The target is pyrimidine/purine nucleoside phosphorylase from Prochlorococcus marinus.

Target sequence: MIQKKTLGVMLEGGYEFKTASRKLMQIHSGKLNVKIEGDQDWTFITEGMDFNVPKNSSFCLEVLELVNYTCSYFDD

Starting nanobody, numbered sequentially rather than by an antibody scheme: QVQLVESGGGLVQPGGSLRLSCAASGFTVSDYTMAWFRQAPGKEREGVSWLSSFGGFPTYVDSVKDRFTISRHNANNTVYLQMNMLKPEDTAIYYCAAWPAVTGDELGEPERYWGQGTQVTVSS

None of these binders has been made or tested, so every structure and binding effect here is a prediction.

Do F to V at position 54 and L to T at position 107 make the association less stable? The binder's F54, in CDR2, rests on the target's G14, Y15, E16, W42, C60 and E62, while L107, in CDR3, lies against the target's F17, M25, F59, Y69 and C71. The predicted association is far less stable than at the start, with no reliable pose. Both edits remove hydrophobic bulk, and either could be responsible.

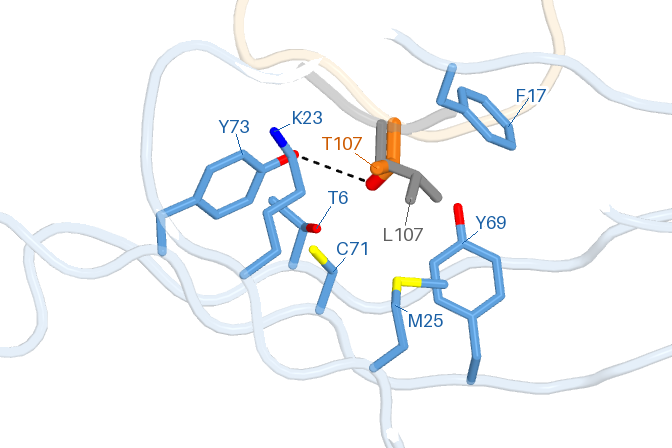
L to T at position 107 near the target's F17, M25, Y69 and C71, with the old side chain gray, the new one orange and the target blue. The close-ups each come from a single predicted structure, whose polar contacts are dashed; the description keeps to bonds found in a majority of the models.

Could T to I at position 103 and L to I at position 107 weaken the interaction? In CDR3, T103 only grazes the target's K18, while L107 occupies that hydrophobic patch. Weakening is unlikely: predicted binding improves, and this mutant becomes the running best. I103 packs against the target's Y15 and F17 and forms backbone hydrogen bonds with E16 and K18. I107 keeps the patch and adds contact with K23 and a backbone hydrogen bond to Y69. Isoleucine suits extended backbones, which may help CDR3 pair with the target's strand.

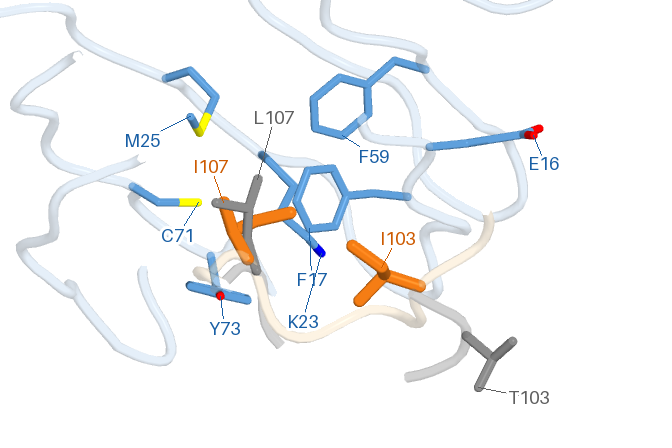
T to I at position 103 and L to I at position 107, with the target's E16, F17, M25 and F59.

The binder's D105 forms a salt bridge with the target's K23 and hydrogen bonds to the backbone of A20 and S21. Is D to L at position 105 a gain-of-affinity substitution? No, predicted affinity drops sharply, and no convincing pose emerges. Leucine can neither pair with the lysine nor accept hydrogen bonds from this target loop, which probably explains the loss.

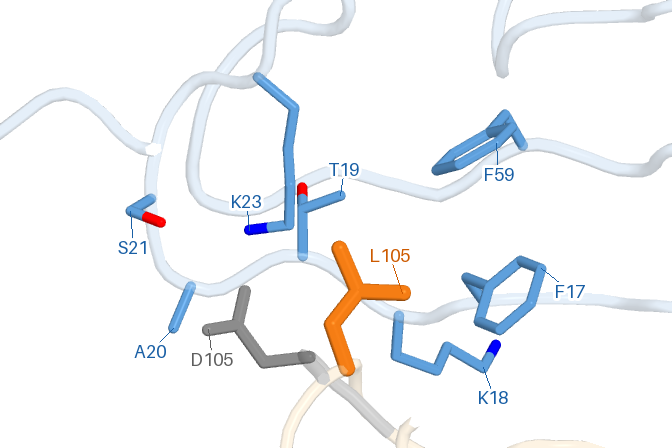
D to L at position 105, overlaid on the earlier pose beside the target's A20, S21 and K23.

In CDR3, A101 pairs its backbone with the target's E16, and P110 leans on the target's Y15. Would A to R at position 101 and P to I at position 110 be a step backward? Yes, predicted binding is much worse, and the binder docks differently. R101 finds no consistent partner and I110 just brushes the target's E12. A long arginine may disturb the strand pairing, though neither edit is isolated.

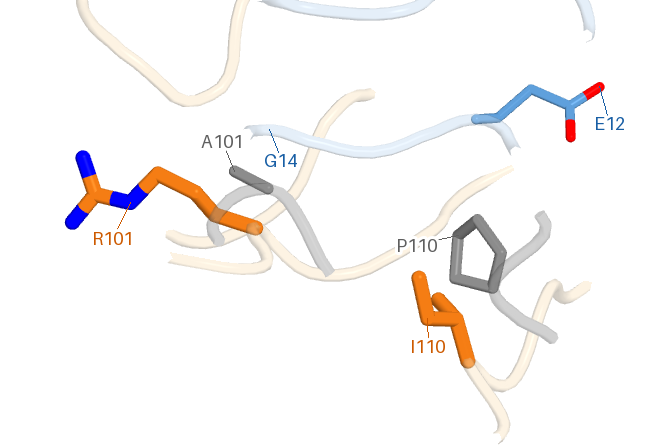
A to R at position 101 and P to I at position 110 near the target's E12 and G14, with the old binder overlaid on the new pose.

The binder's G104 only skims the target's F17 and K18. Does G to E at position 104 destabilize the association? Yes, the modelled complex is far less stable. E104 packs against K18, but neighboring D105 loses its hydrogen bond to the target's S21 backbone. Glycine's flexibility may be what lets D105 settle into place.

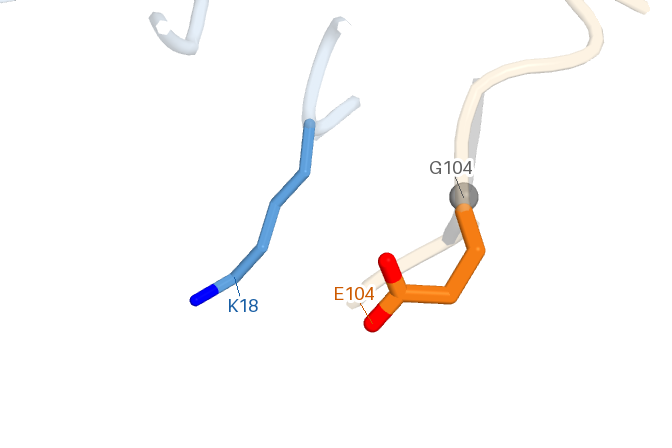
G to E at position 104 beside the target's K18.

The binder's E106 makes a salt bridge with the target's K4, and P110 sits on the target's Y15. Could E to D at position 106 and P to V at position 110 weaken the interaction? Unlikely; they are predicted to strengthen it, and both enter the running best. D106 keeps the salt bridge and V110 keeps the packing, while the binder's E109 loses a hydrogen bond to the target's L11. These contacts don't explain the gain.

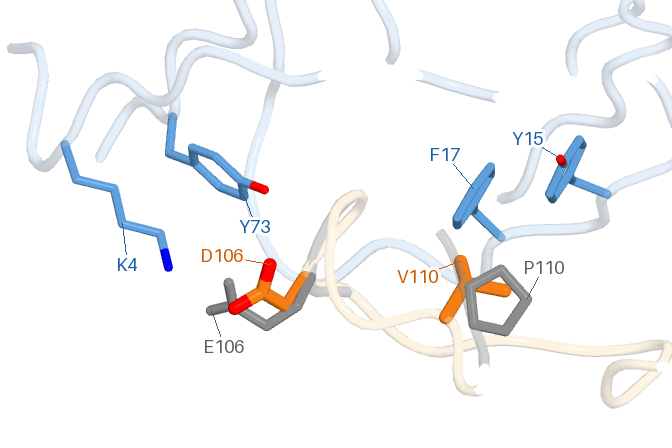
E to D at position 106 and P to V at position 110, with the target's K4, Y15, F17 and Y73.

The binder's A101 pairs with the target's E16 backbone, and G108 lightly touches the target's Y69 and Y73. Do A to R at position 101 and G to L at position 108 raise affinity? No, computed affinity falls steeply. R101 forms a salt bridge with E16 in place of the backbone pairing, and L108 only skims the target's T6 and Y69. D105 also loses its backbone hydrogen bond to the target's K23, so added bulk may be displacing the loop.

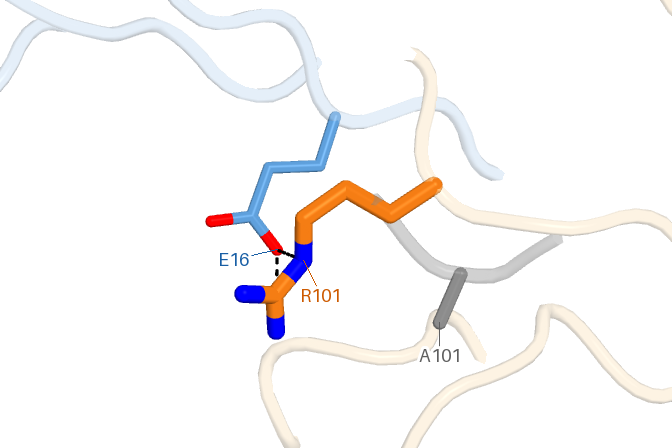
A to R at position 101 beside the target's E16.

In CDR2, W50 covers the target's E12, G13, V63 and L64 and hydrogen bonds to E62, while the binder's D105 grips the target from K18 to K23. Would W to T at position 50 and D to S at position 105 set the binder back? Yes, predicted binding is far worse, with no dependable pose. Losing either the broad ring or the negative charge could account for it.

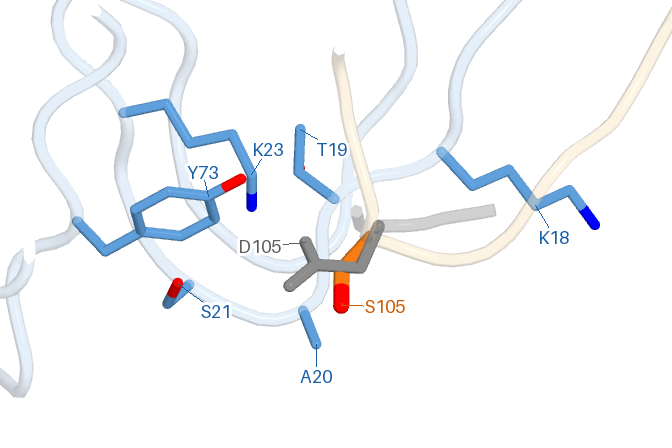
D to S at position 105, with the target's K18, A20, S21 and K23.

Does W to N at position 50, removing that same ring from the target's E12, G13, V63 and L64, make the association less stable? Yes, much less, according to the prediction. N50 still touches the target's G13 and hydrogen bonds to E62, but the other packing disappears, and the binder's S52 and F54 lose contact with E62. Tryptophan's breadth seems to matter beyond its hydrogen bond.

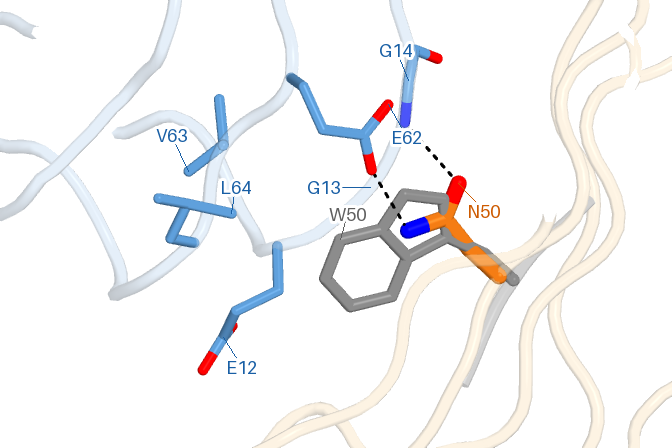
W to N at position 50 among the target's E12, G13, E62, V63 and L64.

Could V to Y at position 102, where the binder's valine rests on the target's K18, weaken the interaction? Yes, it is expected to weaken it greatly. Y102 touches both E16 and K18 on the target, but A101 loses its backbone pairing with E16. The larger ring may pry the strands apart.

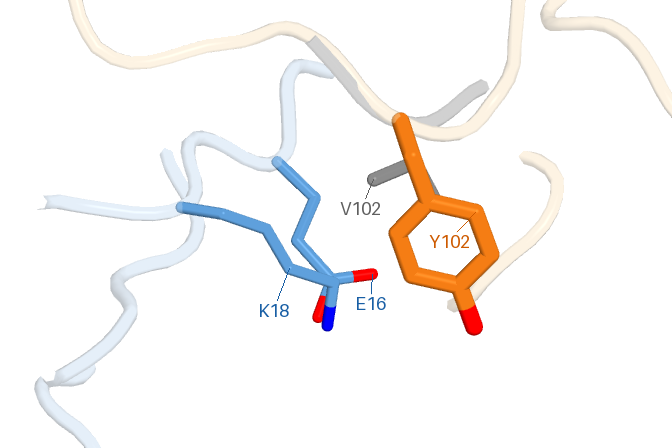
V to Y at position 102 with the target's E16 and K18.

Near the end of CDR3, R112 packs against the target's L11 and hydrogen bonds to Y15. Is R to Y at position 112 a gain-of-affinity substitution? Yes, predicted affinity improves, and the running best takes on the edit. Y112 keeps both interactions, adding packing on Y15 and a hydrogen bond to the L11 backbone, and the binder's W99 gains contact with the target's E12. A rigid ring with a hydroxyl probably suits this partly greasy, partly polar spot.

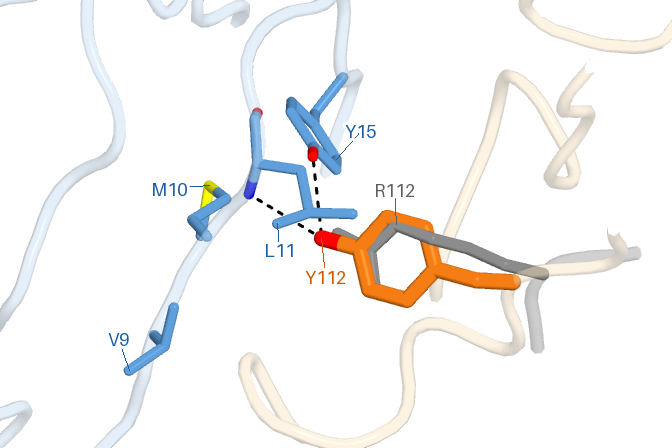
R to Y at position 112 with the target's L11 and Y15.

In CDR3, W99 lies over the target's E12, G13 and Y15 and hydrogen bonds to the G14 backbone, while G104 skims the target's F17 and K18. Would W to Y at position 99 and G to P at position 104 be a step backward? Yes, a large one in the prediction. Y99 keeps the hydrogen bond but slips off E12 and G13, and P104 hardly touches K18. D105 loses hydrogen bonds to the target's S21 and K23, perhaps because proline stiffens the turn.

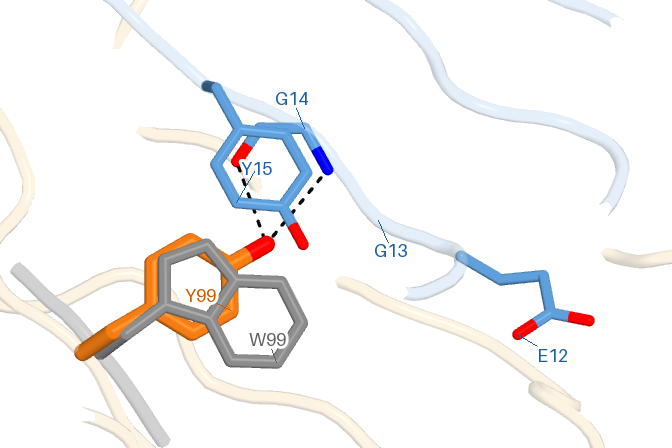
W to Y at position 99 with the target's E12, G13, G14 and Y15.

The binder's S52 hydrogen bonds to the target's G14 and E62, and F54 covers a patch including the target's Y15, E16 and W42. Do S to H at position 52 and F to S at position 54 destabilize the association? No, predicted stability is about the same, and the running best stays. S54 has no lasting contact, but H52 packs against G14 and Y15, so its ring may partly stand in for the phenylalanine.

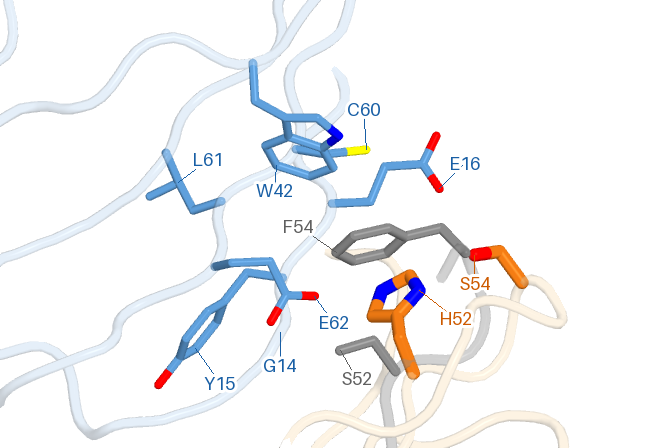
S to H at position 52 and F to S at position 54, with the target's G14, Y15, W42 and E62.

The binder's G104 brushes the target's F17 and K18, and I107 fills the patch around the target's F17, M25 and F59. Could G to I at position 104 and I to Q at position 107 weaken the interaction? Yes, the prediction is weaker binding. I104 packs on K18, Q107 only grazes the target's K4 and Y73, and D105 loses the target's A20. Polar glutamine probably suits the patch poorly, though losing glycine may contribute.

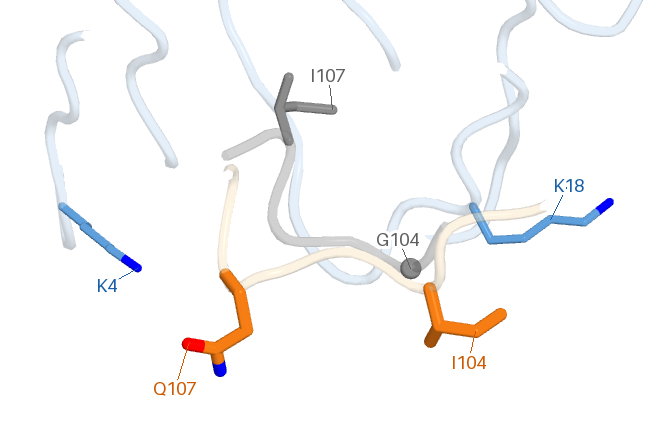
G to I at position 104 and I to Q at position 107 near the target's K4 and K18, with the old binder overlaid on the new pose.

The binder's D106 bonds to the target's K4 and Y73, and Y112 to the target's L11 and Y15. Do D to I at position 106 and Y to W at position 112 raise affinity? No, predicted affinity is far lower, and no trustworthy pose is found. The mutant gives up both a charge and a hydroxyl, and either may matter.

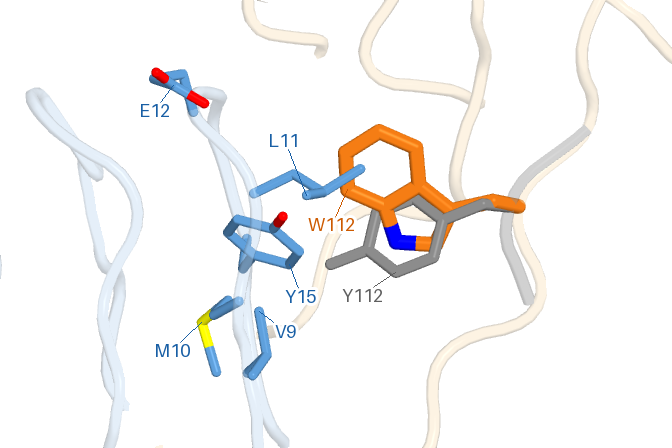
Y to W at position 112, overlaid on the earlier pose beside the target's L11 and Y15.

The binder's V102 rests on the target's E16 and K18, and D105 holds the target's A20, S21 and K23. Would V to L at position 102 and D to Q at position 105 set the binder back? Yes, modelled binding worsens considerably. L102 keeps valine's contacts, but Q105 loses the salt bridge and the bonds to S21, and I103 unpairs from K18. Aspartate's missing charge and short reach are the likelier cause.

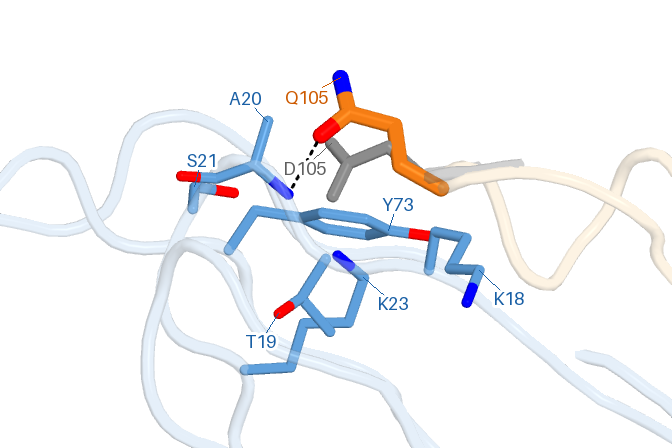
D to Q at position 105 with the target's K18, A20, S21 and K23.

The binder's I103 pairs with the target's backbone at E16 and K18, and Y112 hydrogen bonds to the target's L11 and Y15. Do I to P at position 103 and Y to F at position 112 make the association less stable? Yes, far less by prediction, leaving no credible pose. Proline lacks a backbone NH and phenylalanine lacks the hydroxyl, so both plausibly cost hydrogen bonds.

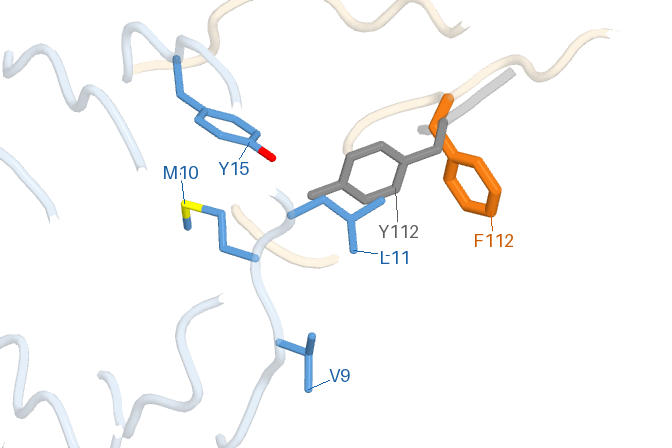
Y to F at position 112, overlaid on the earlier pose beside the target's L11 and Y15.

The binder's A101 pairs with the target's E16, while I107 fills the hydrophobic patch and bonds through its backbone to the target's Y73. Could A to E at position 101 and I to P at position 107 weaken the interaction? Yes, it is predicted to weaken. E101 keeps the pairing, but P107 loses the Y73 bond and contact with the target's K23 and F59. Poorer filling may be to blame, as may repulsion between E101 and E16.

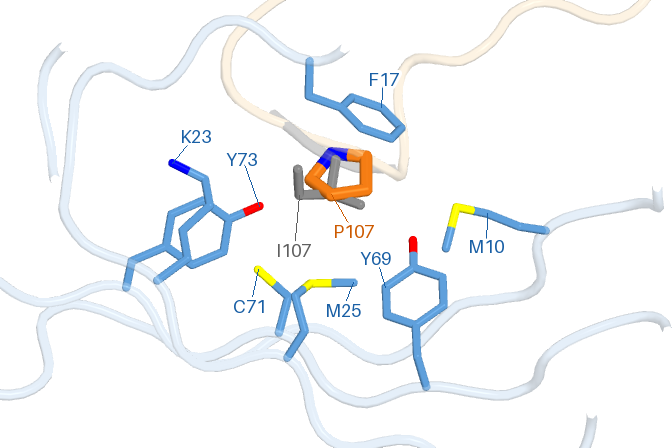
I to P at position 107 among the target's F17, M25, Y69, C71 and Y73.

The binder's F54 and W99 both lie along the target's strand around G14 and Y15. Do F to P at position 54 and W to I at position 99 raise affinity? No, computed affinity drops a long way. P54 scarcely reaches the target's E16, and I99 keeps only Y15, losing the hydrogen bond to G14. Removing both rings, with no new one nearby, probably leaves too little of the strand covered.

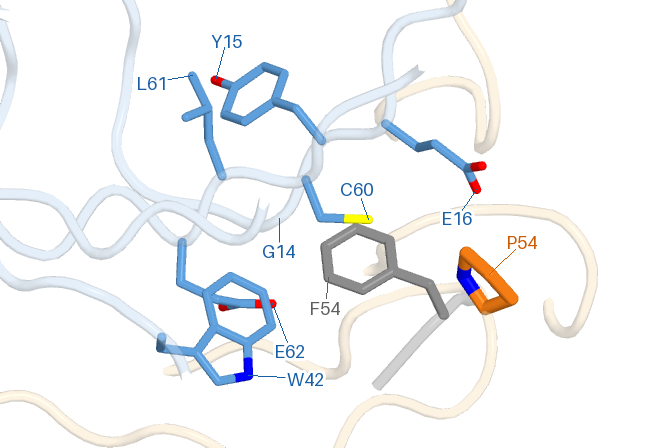
F to P at position 54 with the target's G14, Y15, E16, W42 and E62.

The best design overall carries T to I at position 103, E to D at position 106, L to I at position 107, P to V at position 110 and R to Y at position 112. It is predicted to bind far better than the start, with a confidently modelled interface.

Final sequence: QVQLVESGGGLVQPGGSLRLSCAASGFTVSDYTMAWFRQAPGKEREGVSWLSSFGGFPTYVDSVKDRFTISRHNANNTVYLQMNMLKPEDTAIYYCAAWPAVIGDDIGEVEYYWGQGTQVTVSS

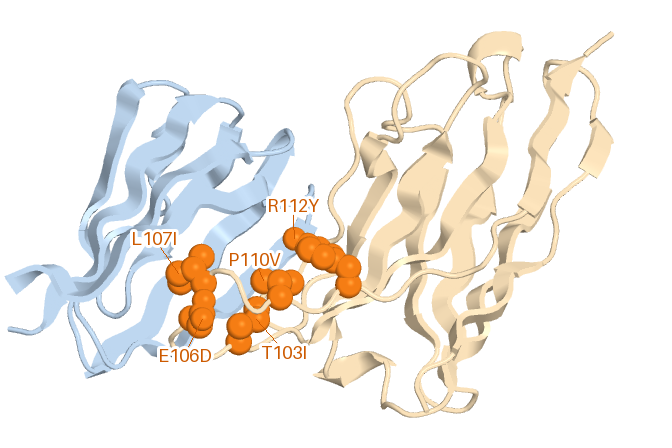
The final complex, with the target pale blue, the binder pale orange and the changed side chains as orange spheres.

The predictions favor a binder whose CDR3 pairs with the target's strand at E16 and K18, using compact A101 and V102, hydrophobic I103 and flexible G104. They favor aspartate at position 105 for the target's A20, S21 and K23, an acid at 106 facing K4, and a branched hydrophobic residue at 107 for the patch around F17, M25 and F59. Along the target's L11 to Y15, the best design uses tryptophans at 50 and 99, valine at 110 and tyrosine at 112. Its F54 appears replaceable when histidine occupies position 52.

The clearest things to avoid, each seen as a lone edit, are shrinking W50 to asparagine, putting tyrosine at 102 or glutamate at 104, and making 105 hydrophobic. Paired edits also argue, less firmly, against long charged residues at 101, polar ones at 107, and proline at 103, 104 or 107.